# Nanobody mutations against nucleoside 2-deoxyribosyltransferase

The target is nucleoside 2-deoxyribosyltransferase from Pseudomonadota.

Target sequence: MKTVYLAGPEVFLPDAIAVGAAKKDICARHGLTGLFPLDNVLDLAGLSPPEAGRAIFRANIALMRAADMVIANLTPFRGPGCDPGTAFEVGFMHALGKPVFAYANTALGHADRVAAFCGGTLERRADGRLIDREGLEVEDFGLIDNLMLDGAALDSGGFVSGPVDPTRRFTDLSLFMRCVEMAADAGQPR

Starting nanobody, numbered sequentially: QVQLQESGGGLVQAGGSLRLSCAASGFTSKPFGQGWYRQAPGKEREFVAWIEDDGDTDYADSVKGRFTISRDNAKNTVYLQMNSLKPEDTAVYYCARIDIEDGRPVLYWGQGTQVTVSS

All structures and binding effects here are predicted by computer rather than measured in a lab.

## Design 1: Arg104Gly and Leu107Ile

Together, Arg104Gly and Leu107Ile in the nanobody's CDR3 loop are expected to hurt. Neither this variant nor the starting nanobody docks convincingly, so contacts cannot say why. The start remains the template, the best design so far and the base for the next mutation.

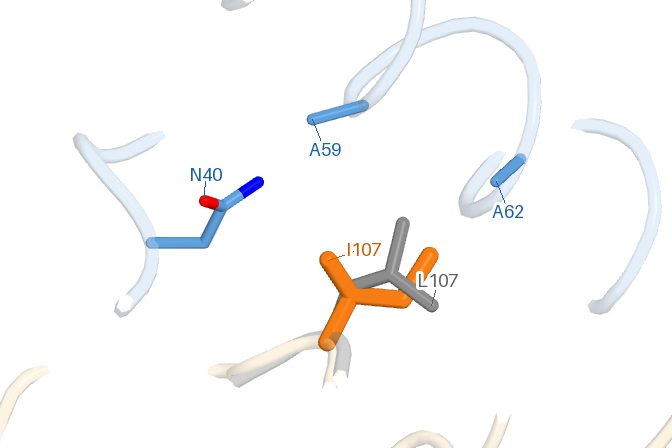
Leu107Ile near target Asn40, Ala59 and Ala62 (blue), with the old side chain (gray) overlaid on the pose of the new one (orange). Here and below, any dashes link polar atoms that lie close in one sampled model; only those that persist from model to model count as bonds in the text.

## Design 2: Trp50Arg

The predicted effect of Trp50Arg in CDR2 is negative. A broad aromatic ring gives way to a flexible, positively charged side chain, and the nanobody's placement stays uncertain.

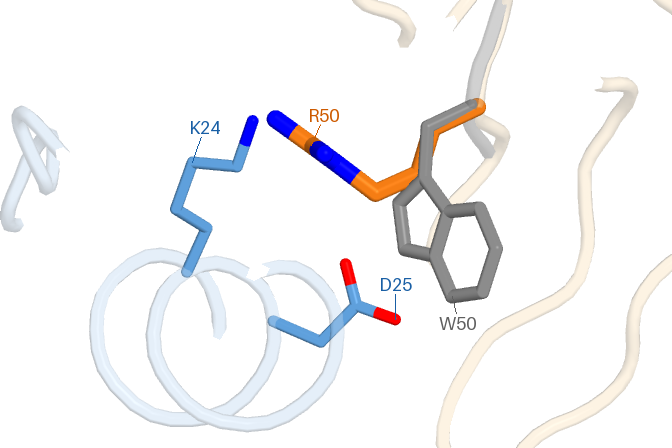
Trp50Arg near target Lys24 and Asp25, with the old binder overlaid on the new pose.

## Design 3: Trp50Glu

Trp50Glu puts the opposite charge at the same position and is expected to hurt. There are no reliable contacts to read, but losing with either charge suggests that the tryptophan ring is useful.

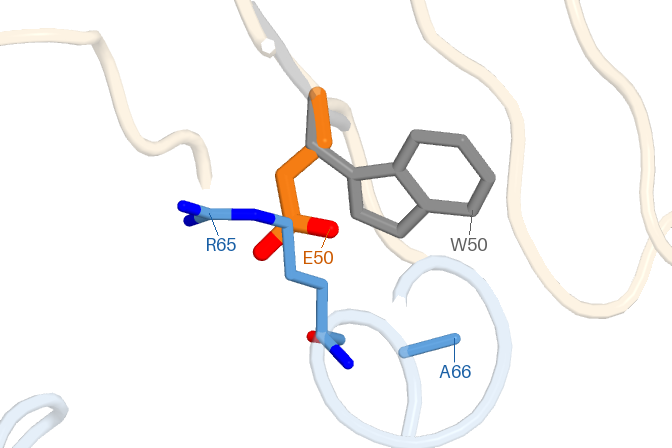
Trp50Glu near target Arg65 and Ala66, with the old binder overlaid on the new pose.

## Design 4: Asp54Asn and Ile100Thr

Combining Asp54Asn in CDR2 with Ile100Thr in CDR3 has a negative predicted effect. One removes a charge and the other makes a hydrophobic position more polar. Their effects cannot be separated, and the binding mode remains unclear.

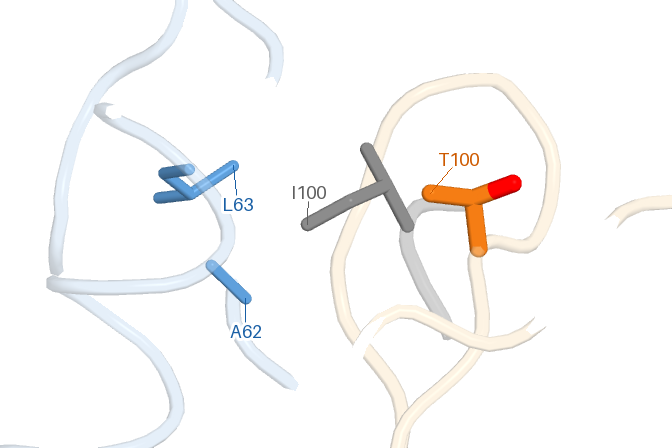
Ile100Thr beside target Ala62 and Leu63.

## Design 5: Leu107Val

Leu107Val shortens a CDR3 side chain and is expected to hurt. The modelled complex is again too uncertain to offer a reason.

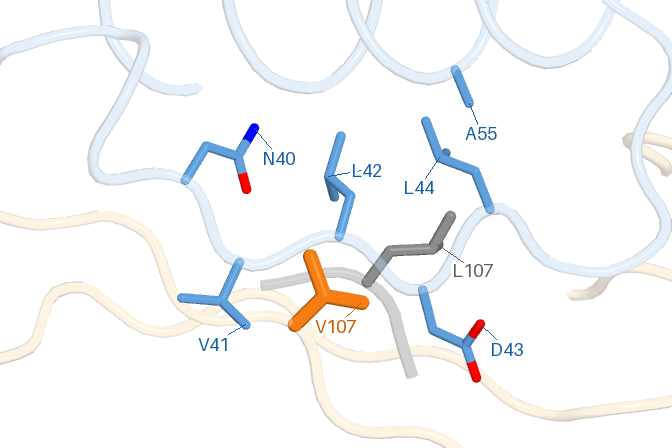
Leu107Val with target residues Asn40 to Leu44 and Ala55.

## Design 6: Leu107Tyr

Leu107Tyr enlarges the same side chain and is expected to help. The nanobody now adopts a well-defined pose, in which Tyr107 rests against target Leu44 and Ala55 and hydrogen-bonds to the Ala55 backbone. Touching both a target loop and a helix may be what settles it. This becomes the template.

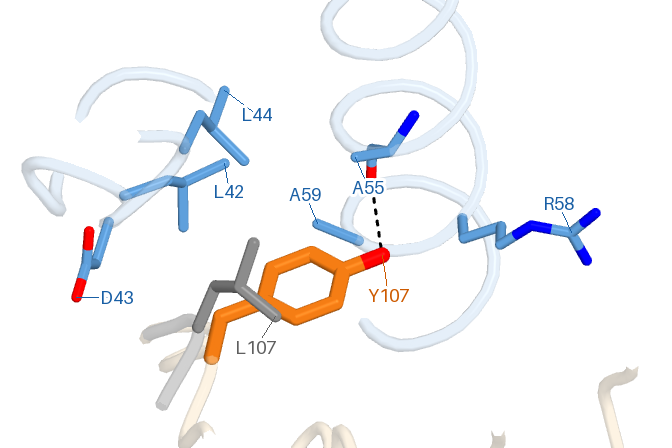
Leu107Tyr among target Leu42, Leu44, Ala55 and Arg58.

## Design 7: Tyr107Phe

For Tyr107Phe, the predicted effect is negative. Phenylalanine keeps the ring but lacks the hydroxyl that can bond to the target's Ala55 backbone, and the pose becomes uncertain again. In this template, the ring alone seems insufficient.

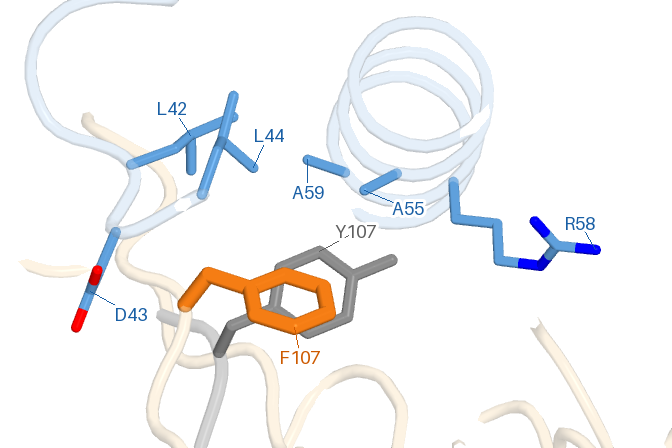
Tyr107Phe among target Leu42, Leu44, Ala55 and Arg58.

## Design 8: Asp54Tyr

Asp54Tyr in CDR2 is predicted to be roughly neutral. The aspartate forms a salt bridge with target Arg65, whereas the tyrosine lies against that arginine. One interaction apparently makes up for the other, and the template keeps Asp54.

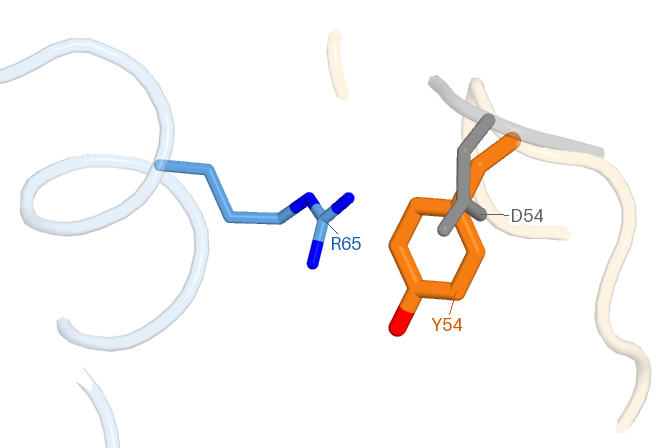
Asp54Tyr beside target Arg65.

## Design 9: Glu52Phe

Glu52Phe, also in CDR2, has a strongly negative predicted effect. The glutamate only grazes target Ile61 and Arg65, yet the variant loses its well-defined pose. Such light contacts do not explain the size of the drop. The ring may be too bulky, or a negative charge near Arg65 may matter.

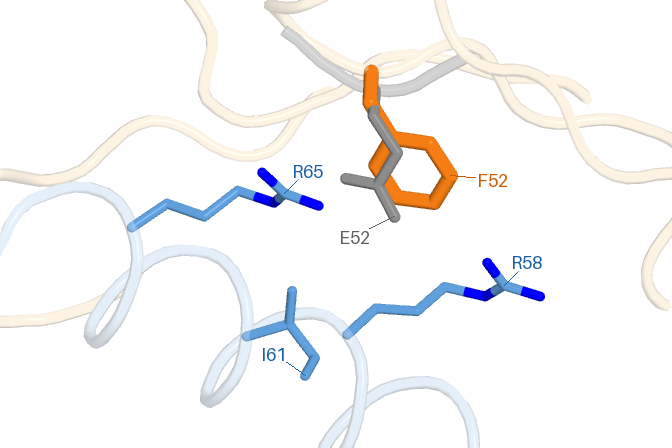
Glu52Phe overlaid on the template's pose, near target Arg58, Ile61 and Arg65.

## Design 10: Pro105Ala

In CDR3, Pro105Ala has a positive predicted effect. The proline sits against target Asn40, Ala59 and Leu63. Alanine gives up the Leu63 contact, but its backbone gains hydrogen bonds to target Asn40 and to the backbone of target Val41. Unlike proline, alanine has a backbone NH and no constraining ring, which probably lets CDR3 pair with the target loop.

Elsewhere, the nanobody's Phe32, Ile100 and Val106 pick up contacts with target Arg65, Ala66 and Val41, respectively. Ala105 joins Tyr107 in the template.

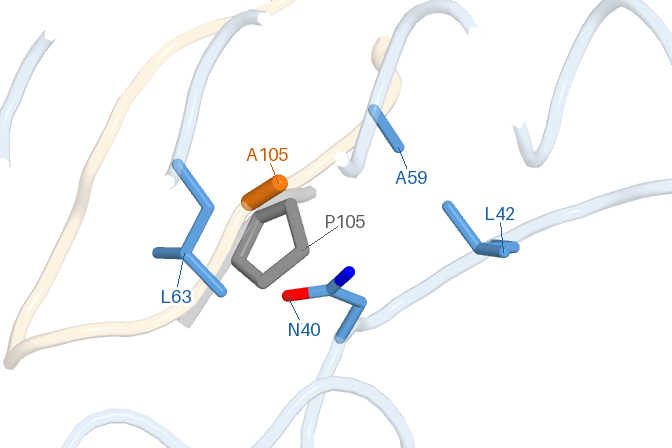
Pro105Ala with target Asn40, Leu42, Ala59 and Leu63.

## Design 11: Phe32Tyr and Ile100Val

Phe32Tyr in CDR1 and Ile100Val in CDR3 are jointly expected to help. Their partners do not change: the ring touches target Ala62, Arg65 and Ala66, while nanobody residue 100 touches target Ala62, Leu63 and Ala66. The contacts therefore do not explain the gain, and neither mutation can take sole credit. Both are carried forward.

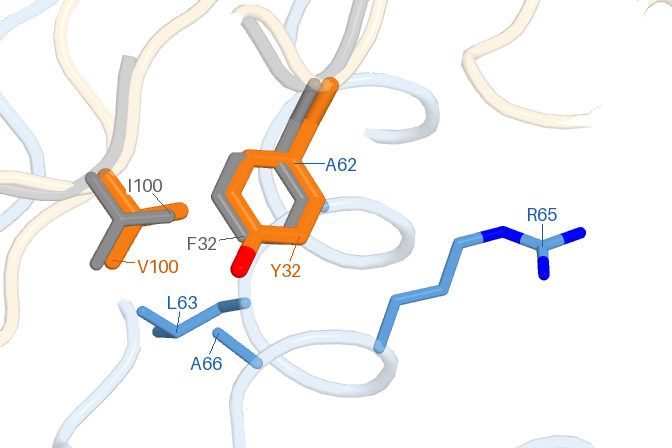
Phe32Tyr and Ile100Val against target Ala62, Leu63, Arg65 and Ala66.

## Design 12: Tyr32Val

Tyr32Val is expected to hurt badly. Tyrosine spans target Ala62, Arg65 and Ala66, but valine reaches only Ala62. Salt bridges from nanobody Asp53 to target Arg65 and from nanobody Asp58 to target Arg54 also disappear, and nanobody Val100 loses target Ala62. The ring seems to both cover the helix and keep other parts of the interface seated.

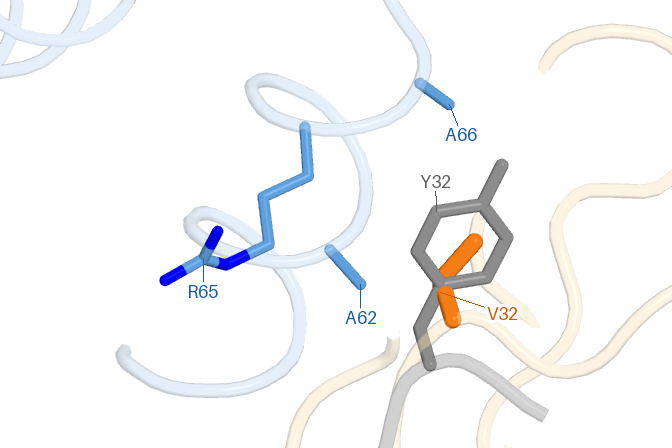
Tyr32Val against target Ala62, Arg65 and Ala66.

## Design 13: Val100Trp and Tyr107Phe

With Val100Trp and Tyr107Phe in CDR3, the predicted effect is strongly negative. In the template, Val100 fits against target Ala62, Leu63 and Ala66. Tyr107 touches target Leu42 and Ala55 and hydrogen-bonds to the backbones of target Val41 and Ala55.

The variant cannot be placed reliably. Tryptophan may crowd the helix, but Tyr107Phe is already unfavorable alone in design 7, so each mutation's share is unknown.

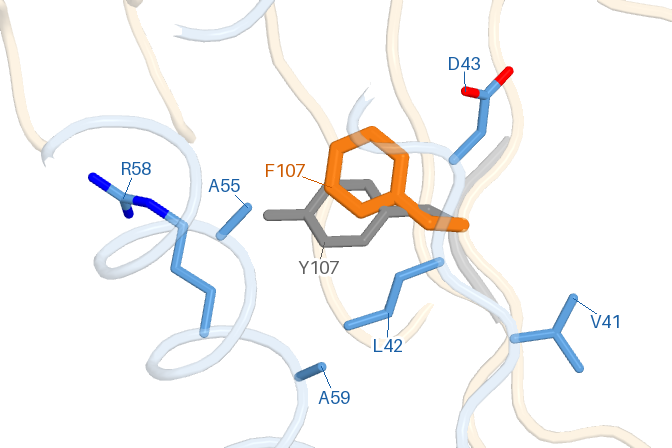
Tyr107Phe near target Val41, Leu42, Ala55 and Arg58.

## Design 14: Asp53Glu and Tyr107Leu

Pairing Asp53Glu in CDR2 with Tyr107Leu in CDR3 has a positive predicted effect. Asp53 forms a salt bridge with target Arg65, which Glu53 only brushes. Leu107 keeps the backbone pairing with target Val41 and the contact with target Leu42, but lets go of target Ala55. A salt bridge between nanobody Asp58 and target Arg58 also goes.

These losses do not account for an improvement, and neither mutation is tested alone. Possibly the tyrosine's hydrogen bond becomes dispensable once Ala105 helps hold CDR3 against the target loop. Both mutations enter the template.

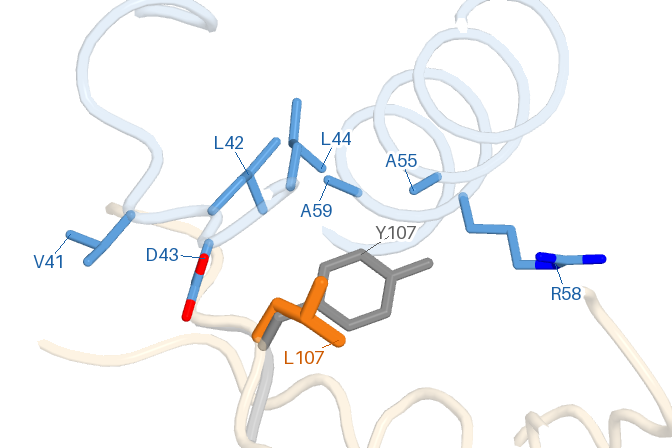
Tyr107Leu near target Val41, Leu42, Leu44 and Ala55.

## Design 15: Ile98Glu and Val100Ile

Ile98Glu and Val100Ile, both in CDR3, are expected to hurt considerably. Ile98 lies against target Arg58 and Ala59, while glutamate keeps only Ala59. Residue 100 retains its partners, and nanobody Asp58 regains its salt bridge with target Arg58.

A charge in a hydrophobic packing position is a plausible cause, although Val100Ile also undoes part of design 11 and may contribute. The template stays as it is.

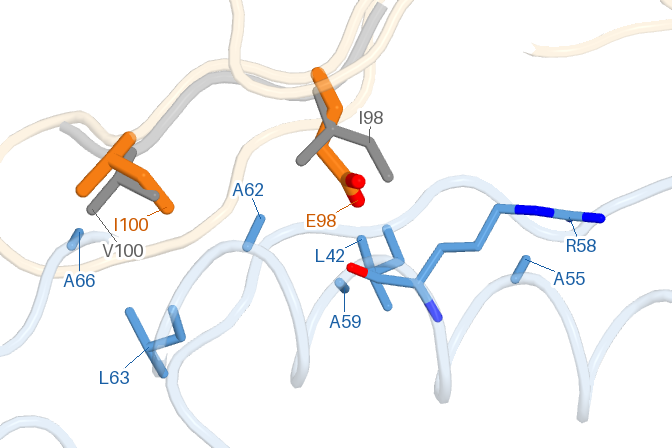
Ile98Glu and Val100Ile along target Arg58, Ala59, Ala62, Leu63 and Ala66.

## What this target wants from a binder

Design 14 is the best of the series and is predicted to be far better than the start. It carries Phe32Tyr, Asp53Glu, Ile100Val and Pro105Ala, with position 107 back to leucine.

Final nanobody: QVQLQESGGGLVQAGGSLRLSCAASGFTSKPYGQGWYRQAPGKEREFVAWIEEDGDTDYADSVKGRFTISRDNAKNTVYLQMNSLKPEDTAVYYCARIDVEDGRAVLYWGQGTQVTVSS

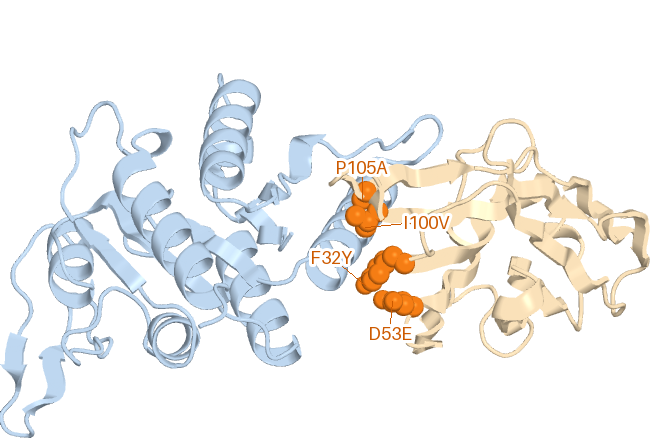
The final complex, with the target pale blue, the nanobody pale orange and the side chains that differ from the start as orange spheres.

The predictions favor a binder that grips both a target loop and the helix after it. Along the loop, nanobody Ala105 and Leu107 pair backbone to backbone with target Val41, and alanine is preferred to proline at 105. At 107, tyrosine is favored while Pro105 is present, but leucine serves in the best design.

Across the helix, the models favor an aromatic ring at nanobody position 32 and moderately sized hydrophobic residues at 98 and 100, although those two only change alongside other mutations. Acidic CDR2 residues meet the helix's arginines: Glu52 and Asp54 pair with target Arg65, and Asp58 with target Arg54. Nanobody Trp50 and framework residues Tyr37 and Phe47 engage target Arg58, while framework Arg45 and Trp109 hydrogen-bond to the target loop's backbone.

The predictions argue against charge at nanobody position 50, phenylalanine at 52 or 107, and valine at 32 or 107. Less certainly, they also disfavor glutamate at 98 and a polar or very bulky side chain at 100.